# Refining a small binder against a Thermus acetyltransferase, one round at a time

The surface covered here is a patch of strands and loops, rich in aromatic side chains, with arginines and aspartates set among them. It belongs to a probable acetyltransferase, annotated as a phosphonate metabolism protein, from Thermus thermophilus. The binder is a 72-residue helical miniprotein. Structures and outcomes alike were computed, not measured, so any binding effect described below is a prediction.

Target sequence: MPWPDPIVAPTARVRGSQLARYTCVGEESVLEESVLGDYSYVMERCFLQNAHLGRFVSVAAHVCLGAPEHPLDRPSTHHFTYRSAQYGLGEDGKAFFHWRGLQKVEVDHDVWIGHGAVVLAGVRIGRGAVVGAGSVVTRDVPPYRASGPTSPPWSTSSW

Starting binder sequence: GMKMTAEEALEVLKELAKKDPHAKEMYEDMIEFLKESGVSADEAHKMSLLRHVMELYAKMGDSEEIRELLES

In the starting model, binder helices 2 and 3 did most of the work. On helix 2, E25 and D29 formed salt bridges with target R21, E36 paired with target R55, and F33 lay among target R55, F56, H109, D110 and R127. On helix 3, H52, L56, Y57 and M60 covered target aromatics including W3, Y22, Y39 and Y41. The binder's two ends reached target W159. Each round below tested replacements on the working design, meaning the best design so far.

## Round 1: L49->M + L56->F + E71->Y

All three positions lay toward the binder's second half. L49 on helix 3 rested against target F56, L56 on the same helix touched target Y22, Y39 and Y41, and E71 on helix 4 grazed target W159.

The predicted effect of the three replacements on binding, judged against the working design, was a reduction, so the working design stayed as it was. M49 kept F56 and added D110, while F56 of the binder exchanged target Y39 for W3. Y71 touched nothing steadily, and E36 lost its salt bridge with target R55. That lost charge pairing may have contributed, but the replacements were not separated.

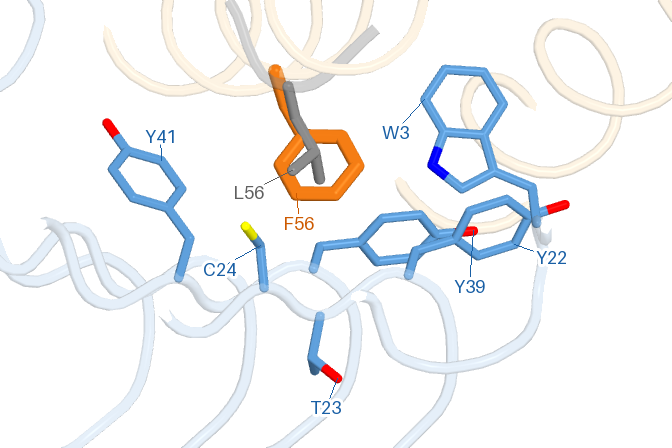
Close-up of L56->F, with the old side chain in gray, the new one in orange, and target residues W3, Y22, T23, C24, Y39 and Y41 in blue. Each close-up shows one of several predicted models, with close polar atoms joined by dashes; the description keeps to bonds found in a majority of the models.

## Round 2: H52->N

H52 sat in the middle of helix 3. Its side chain hydrogen-bonded to the backbone of target Y39 and lay against target Y41, F56, V57 and S58.

For the H52->N variant, the interface was predicted to bind no differently, and the working design was kept. N52 held the bond to the Y39 backbone, stayed against F56 and gained a hydrogen bond to S58. Asparagine is smaller but still polar, which probably let it preserve the key bond while giving up some contact.

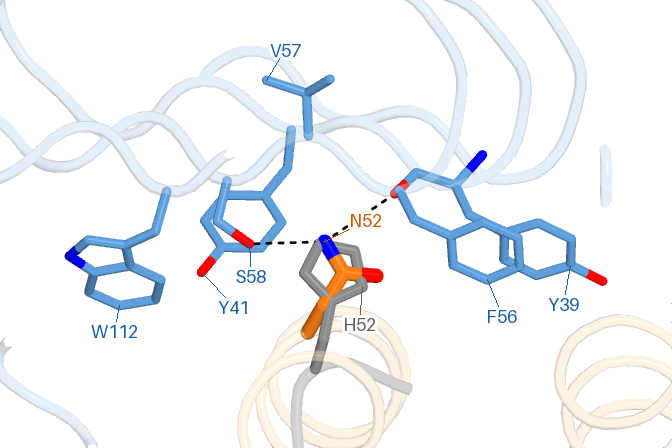
Close-up of H52->N beside target residues Y39, Y41, F56, V57, S58 and W112.

## Round 3: E36->D + H52->E + L70->I

E36 on helix 2 made a salt bridge with target R55. H52 held the contacts described in round 2, and L70 on helix 4 rested against target W159.

This combination was predicted to weaken binding, and the working design did not change. D36 only brushed target R127, E52 bonded to the backbone of V57 instead of Y39, and I70 lost W159. Aspartate is one carbon shorter than glutamate, which may explain the missing salt bridge, though the share of each replacement is unknown.

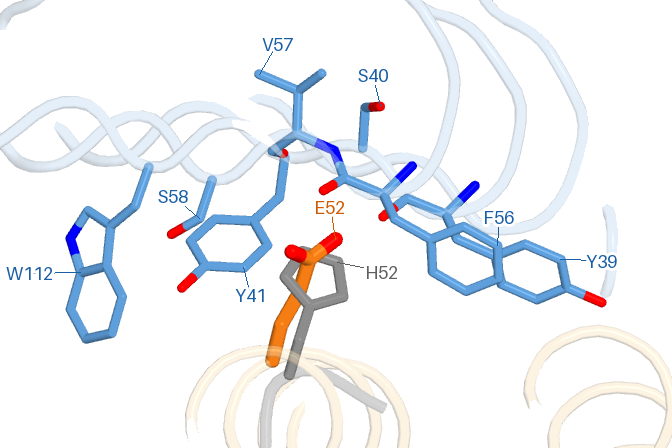
Close-up of H52->E beside target residues Y39, S40, Y41, F56, V57, S58 and W112.

## Round 4: E71->N

E71, near the end of helix 4, had only a marginal contact with target W159.

For E71->N, the model expected binding to hold, and the working design was retained. N71 made no steady contact with the target. Since the original residue contributed so little, there was probably little to lose.

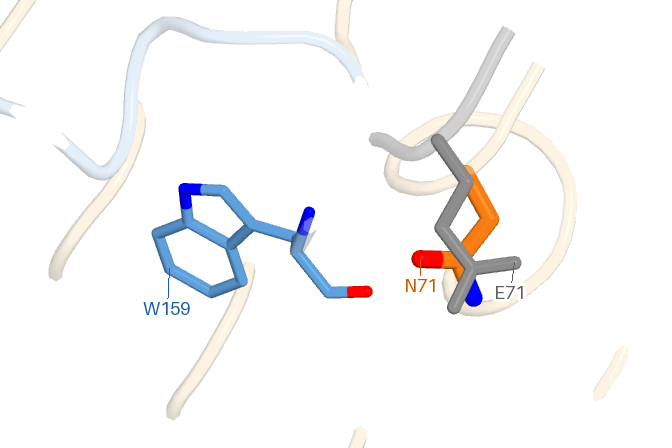
Close-up of E71->N near target residue W159.

## Round 5: V53->K + K59->E + G61->Y

All three sites were on helix 3. V53 lay against target F56, K59 against target C24, and G61 just reached target W3.

Under this combination, the interface was predicted to become much weaker, and the working design stood. K53 still lay against F56, E59 lost its contact, and Y61 only skimmed target M1. Placing a charged lysine against an aromatic ring where a greasy valine had been is a plausible cost, but the round cannot isolate it.

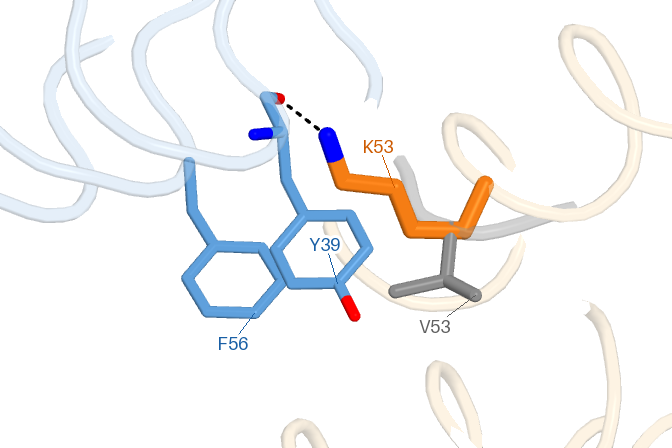
Close-up of V53->K beside target residues Y39 and F56.

## Round 6: M26->Y + H45->E + L70->F

M26 on helix 2 nestled among target W3, Y22 and Y39. H45, at the other end of the interface on helix 3, hydrogen-bonded to target D110 and touched Y144. L70 rested against target W159.

The predicted effect on binding, judged against the working design, was a large reduction, and nothing was carried forward. Y26 kept all three aromatic neighbors, but E45 lost D110 and F70 lost W159. A glutamate near D110 would face a like charge, a likely penalty, although the three effects remain entangled.

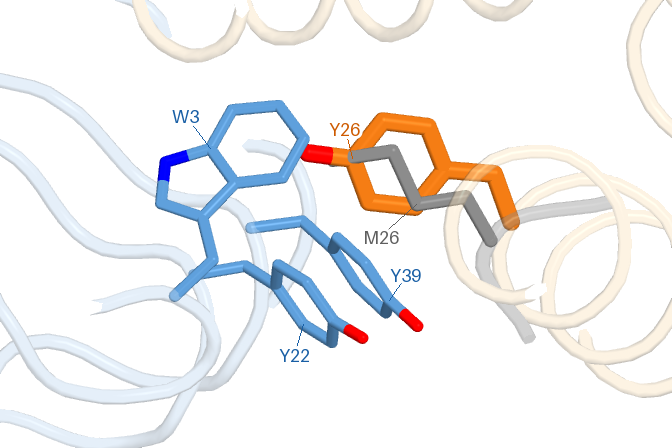
Close-up of M26->Y beside target residues W3, Y22 and Y39.

## Round 7: D29->L

D29 on helix 2 formed a salt bridge with target R21 and a hydrogen bond with target Y39, whose ring it also touched.

For the D29->L variant, the interface was predicted to bind far worse, so the working design remained in place. The model could not settle on a reliable placement, so the new contacts cannot be read. The likely reason is that leucine, being uncharged and nonpolar, could replace neither the salt bridge nor the hydrogen bond.

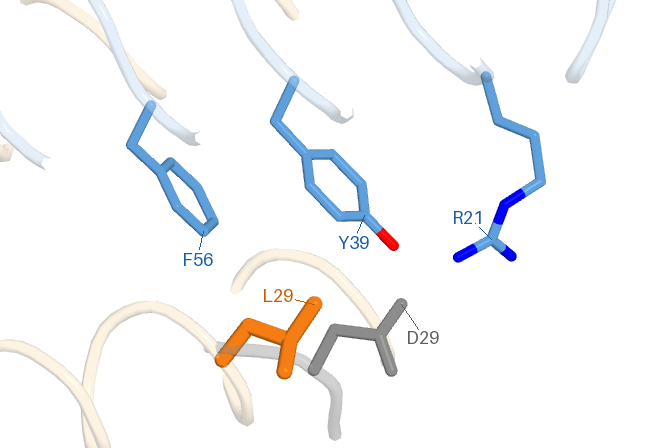
Close-up of D29->L beside target residues R21, Y39 and F56.

## Round 8: F33->K

F33 on helix 2 was surrounded by target R55, F56, H109, D110 and R127.

F33->K was predicted to weaken binding severely, and the working design was left alone. K33 found a salt bridge with target D38 and touched Y39, R55 and F56, but it also came close to R21. Adding positive charge to a region already holding arginines probably outweighed the new pairing.

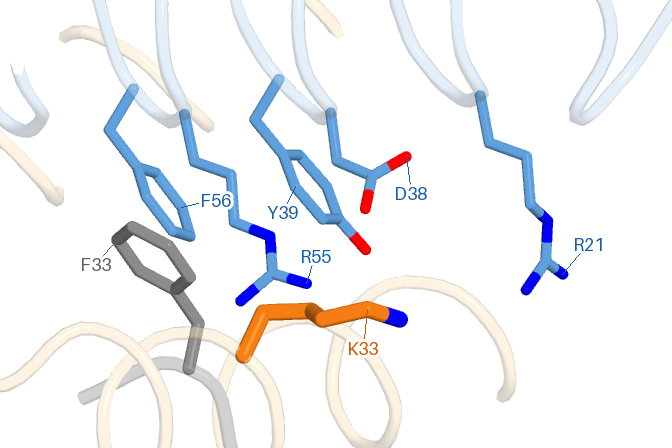
Close-up of F33->K, with the old binder laid onto the new pose and target residues R21, D38, Y39, R55 and F56 shown.

## Round 9: S37->G + L56->A + G61->L

S37 on helix 2 hydrogen-bonded to target R127. L56 covered target Y22, Y39 and Y41, and G61 grazed target W3.

For this combination, the model expected binding to fall, and the working design persisted. G37 lost its bond, A56 kept only a faint contact with W3, and L61 settled against W3. Alanine's small side chain probably left the tyrosines poorly covered, though the other changes may have mattered too.

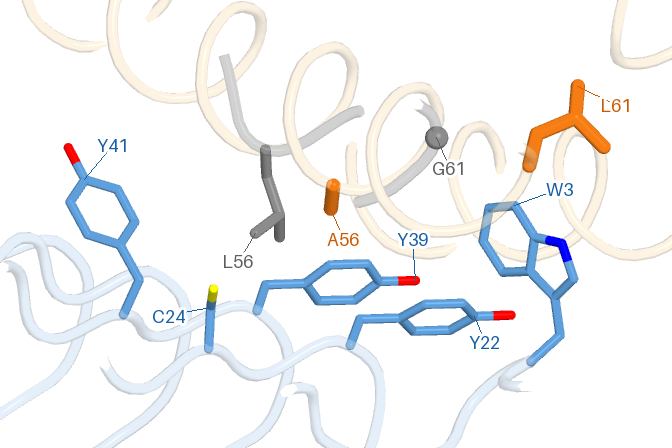
Close-up of L56->A and G61->L beside target residues W3, Y22, C24, Y39 and Y41.

## Round 10: M2->E + H52->Y + V53->T

M2, in the loop at the binder's start, lay against target W159. H52 and V53 were the helix 3 residues met earlier, the first bonded to the Y39 backbone and the second resting on target F56.

Under these replacements, the interface was predicted to become much weaker, and the working design was unchanged. E2 lost W159, Y52 bonded to the backbones of Y39 and Y41 but gave up F56, and T53 scarcely met F56. Reduced nonpolar cover over F56 is one possible cause, with no single replacement identifiable as responsible.

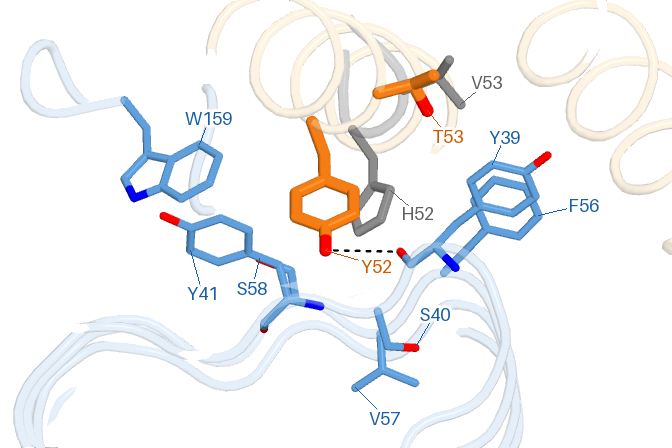
Close-up of H52->Y and V53->T beside target residues Y39, S40, Y41, F56, V57, S58 and W159.

## Round 11: R51->K + L70->M + E71->R

These three residues all faced target W159: R51 from helix 3 and L70 from helix 4 rested on it, while E71 only grazed it.

The predicted effect on binding, judged against the working design, was neutral, and the working design carried on. None of the new side chains touched the target steadily. H45 also lost its contacts with D110. The contacts alone do not explain why so many losses cost nothing, but they suggest that the W159 edge contributed little.

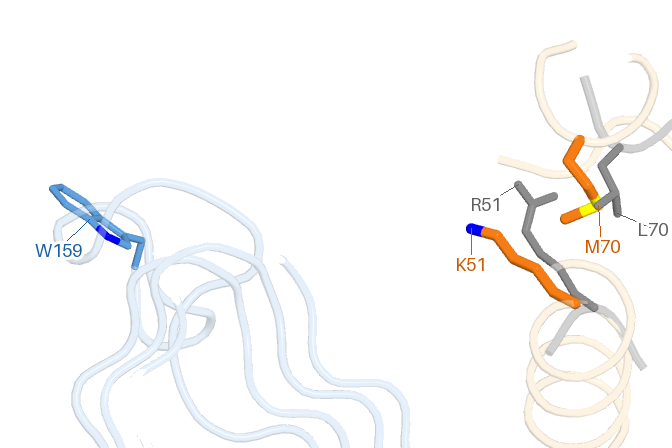
Close-up of R51->K and L70->M near target residue W159.

## Round 12: Y57->R

Y57 on helix 3 lay against target W3, one aromatic ring beside another.

For the Y57->R variant, the interface was predicted to bind worse, so the working design kept its tyrosine. R57 still lay against W3, while E55 lost its hydrogen bond to target Y41. An uncharged aromatic side chain may simply suit the tryptophan better than a charged one.

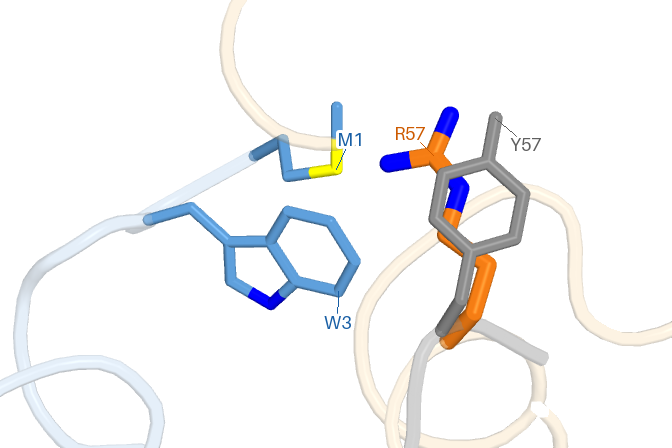
Close-up of Y57->R beside target residues M1 and W3.

## Round 13: G1->S + S37->A + I66->V

G1, in the opening loop, skimmed target S157 and W159. S37 hydrogen-bonded to target R127, and I66 on helix 4 had no steady target contact.

The combination was predicted to have no effect on binding, and the working design was not replaced. S1 and V66 made no steady contacts, and A37 grazed R127 and Y144 without the hydrogen bond. The predicted pose also shifted, so the contacts are hard to compare one by one. The S37 bond seemed dispensable here.

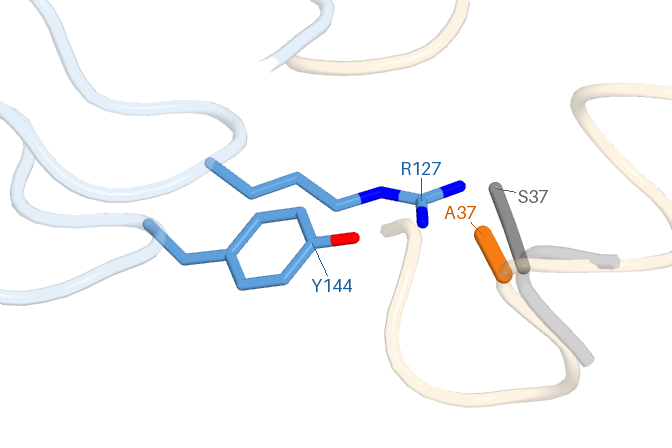
Close-up of S37->A beside target residues R127 and Y144.

## Round 14: H45->R + L49->A + L70->Y

H45 hydrogen-bonded to target D110 and touched Y144, L49 rested against target F56, and L70 lay on target W159.

For this combination, the model expected binding to fall, and the working design held its place. R45 kept only Y144, while A49 and Y70 had no steady contacts. V53 also lost F56. Alanine's small size probably exposed part of F56, but the separate contributions are unresolved.

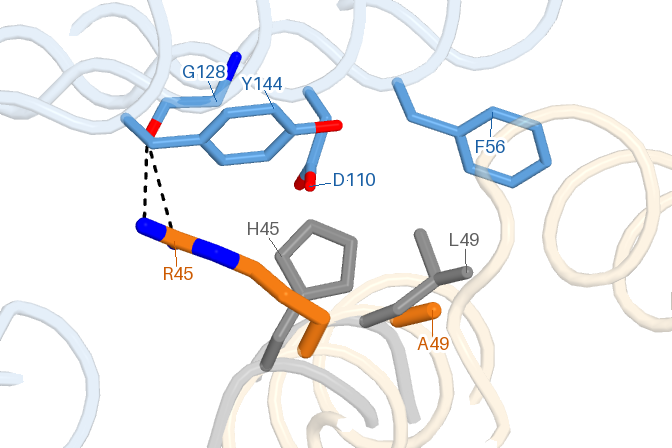
Close-up of H45->R and L49->A beside target residues F56, D110, G128 and Y144.

## Round 15: H22->M + L56->F + L70->M

H22 on helix 2 touched target W3 and Y22 and hydrogen-bonded to the latter. L56 covered Y22, Y39 and Y41, and L70 lay on W159.

Under this combination, the interface was predicted to become weaker, and the working design was again retained. M22 added target M1 but lost the hydrogen bond, F56 of the binder kept its tyrosines and added W3, and M70 lost W159. Methionine cannot replace histidine's polar interaction, a possible cost, yet the contacts do not settle which replacement did the harm.

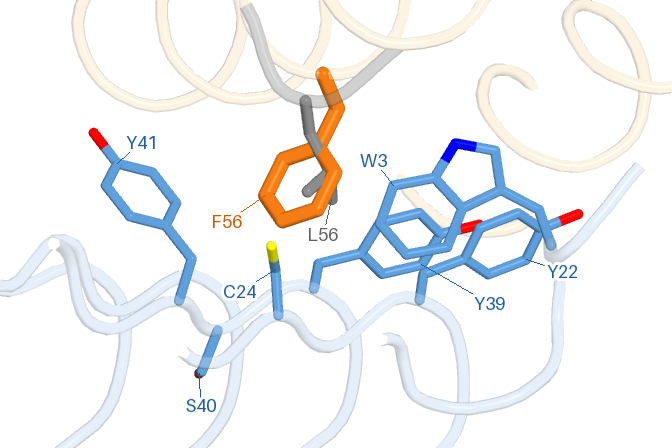
Close-up of L56->F beside target residues W3, Y22, C24, Y39, S40 and Y41.

## Round 16: M60->F

M60, near the end of helix 3, lay against target W3, I7, Y22 and C24, and its backbone hydrogen-bonded to W3.

The predicted effect of M60->F on binding, judged against the working design, was an improvement, and F60 became part of the working design. It kept every earlier contact, including the backbone bond, and added target P4. H22 and L56 lost contacts with Y22. A broad aromatic ring probably suited this nonpolar, aromatic pocket well enough to offset those losses.

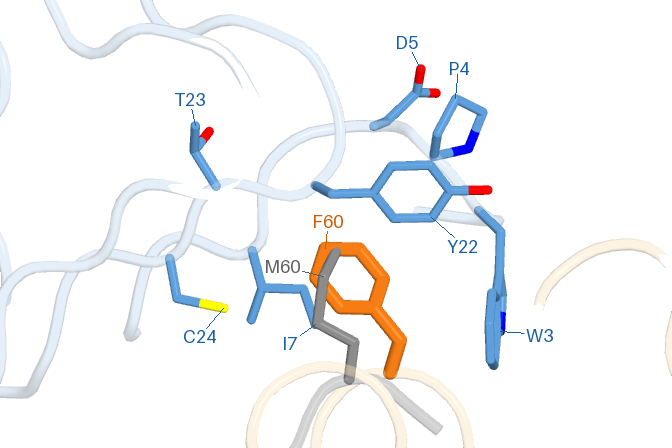
Close-up of M60->F beside target residues W3, P4, D5, I7, Y22, T23 and C24.

## Round 17: S40->G

S40, in the loop between helices 2 and 3, rested against target Y144.

For the S40->G variant, the interface was predicted to bind no differently, so the working design, now carrying F60, kept its serine. G40 had no steady target contact. Losing so small a side chain at the rim probably mattered little.

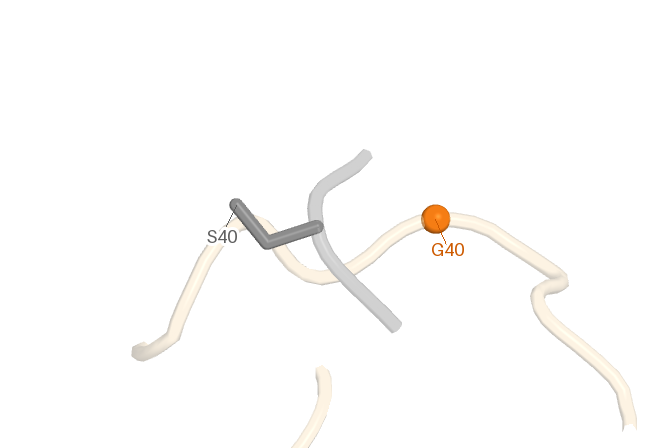
Close-up of S40->G, with the old binder laid onto the new pose and no target residue near enough to be drawn.

## Round 18: F33->D + S40->G + K59->I

F33 still sat among target R55, F56, H109, D110 and R127. S40 rested against Y144, and K59 on helix 3 now lay against target I7.

The combination was predicted to improve binding, and all three replacements entered the working design. D33 formed salt bridges with R55 and R127, and its backbone hydrogen-bonded to R127, although D110 brought a like charge nearby. I59 lay against C24, and E36 gained a salt bridge with R127. Negative charge facing two arginines is the likeliest benefit. S40->G had been neutral alone, but the shares of F33->D and K59->I were not separated.

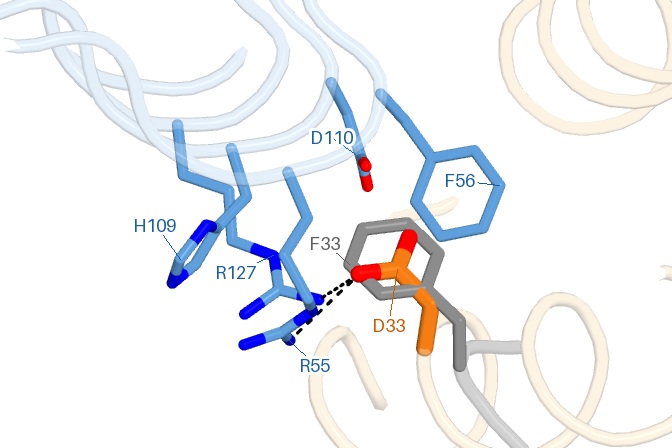
Close-up of F33->D beside target residues R55, F56, H109, D110 and R127.

## Round 19: M26->R + D33->Y + S37->W

M26 lay among target W3, Y22 and Y39. D33 held its salt bridges with R55 and R127, and S37 hydrogen-bonded to R127 and Y144.

For this combination, the model expected binding to fall sharply, and the working design was kept. No dependable placement emerged, so the new contacts are unknown. Tyrosine's lack of negative charge would remove the pairing with the arginines, a likely loss, but the other two replacements may have been just as harmful.

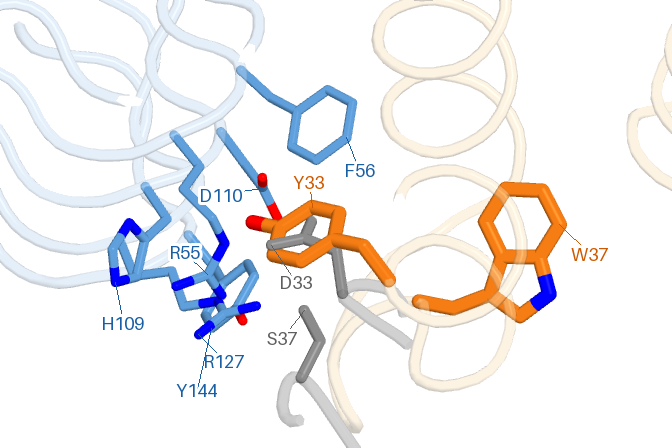
Close-up of D33->Y and S37->W, with the variant laid onto the earlier design's pose and target residues R55, F56, H109, D110, R127 and Y144 shown.

## The final design

The best design was the one reached in round 18, carrying F33->D, S40->G, K59->I and M60->F. It was predicted to bind far better than the starting design.

Final binder sequence: GMKMTAEEALEVLKELAKKDPHAKEMYEDMIEDLKESGVGADEAHKMSLLRHVMELYAIFGDSEEIRELLES

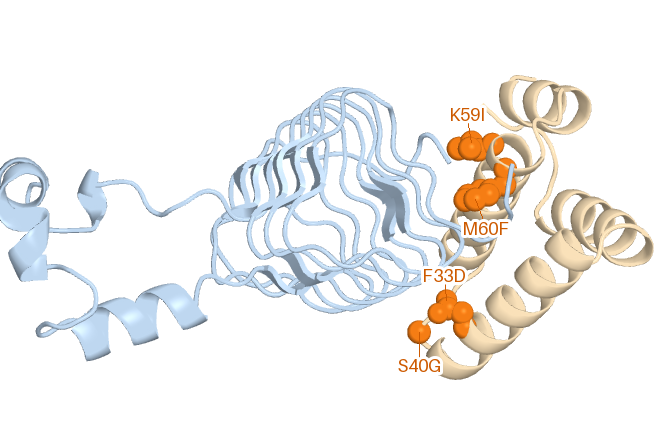
The whole final complex, with the target in pale blue, the binder in pale orange, and side chains that differ from the start as orange spheres.

## What this target wants from a binder

The predictions favor negative charge on helix 2, facing the target's arginines. D29 is the clearest case, since leucine there was strongly unfavorable. At position 33, lysine was also strongly unfavorable, while aspartate appeared in a successful combination. E25 and E36 fit the same pattern, though E25 was never tested and E36 was changed only alongside other residues.

Around target W3, Y22 and C24, the predictions favor nonpolar and aromatic side chains: phenylalanine at 60 and tyrosine rather than arginine at 57. Leucine at 56 and methionine at 26 look worth keeping, because every combination that changed them lost ground, though none isolated them. The same caution applies to V53 and L49 over target F56, and to H45 near D110. Position 52 tolerated asparagine, which kept the bond to the Y39 backbone; glutamate and tyrosine appeared only in losing combinations.

The edge near W159 and the loop at position 40 seem forgiving. What to avoid, above all, is positive charge at position 33 beside the arginines, or a greasy residue at 29 where an acid is needed.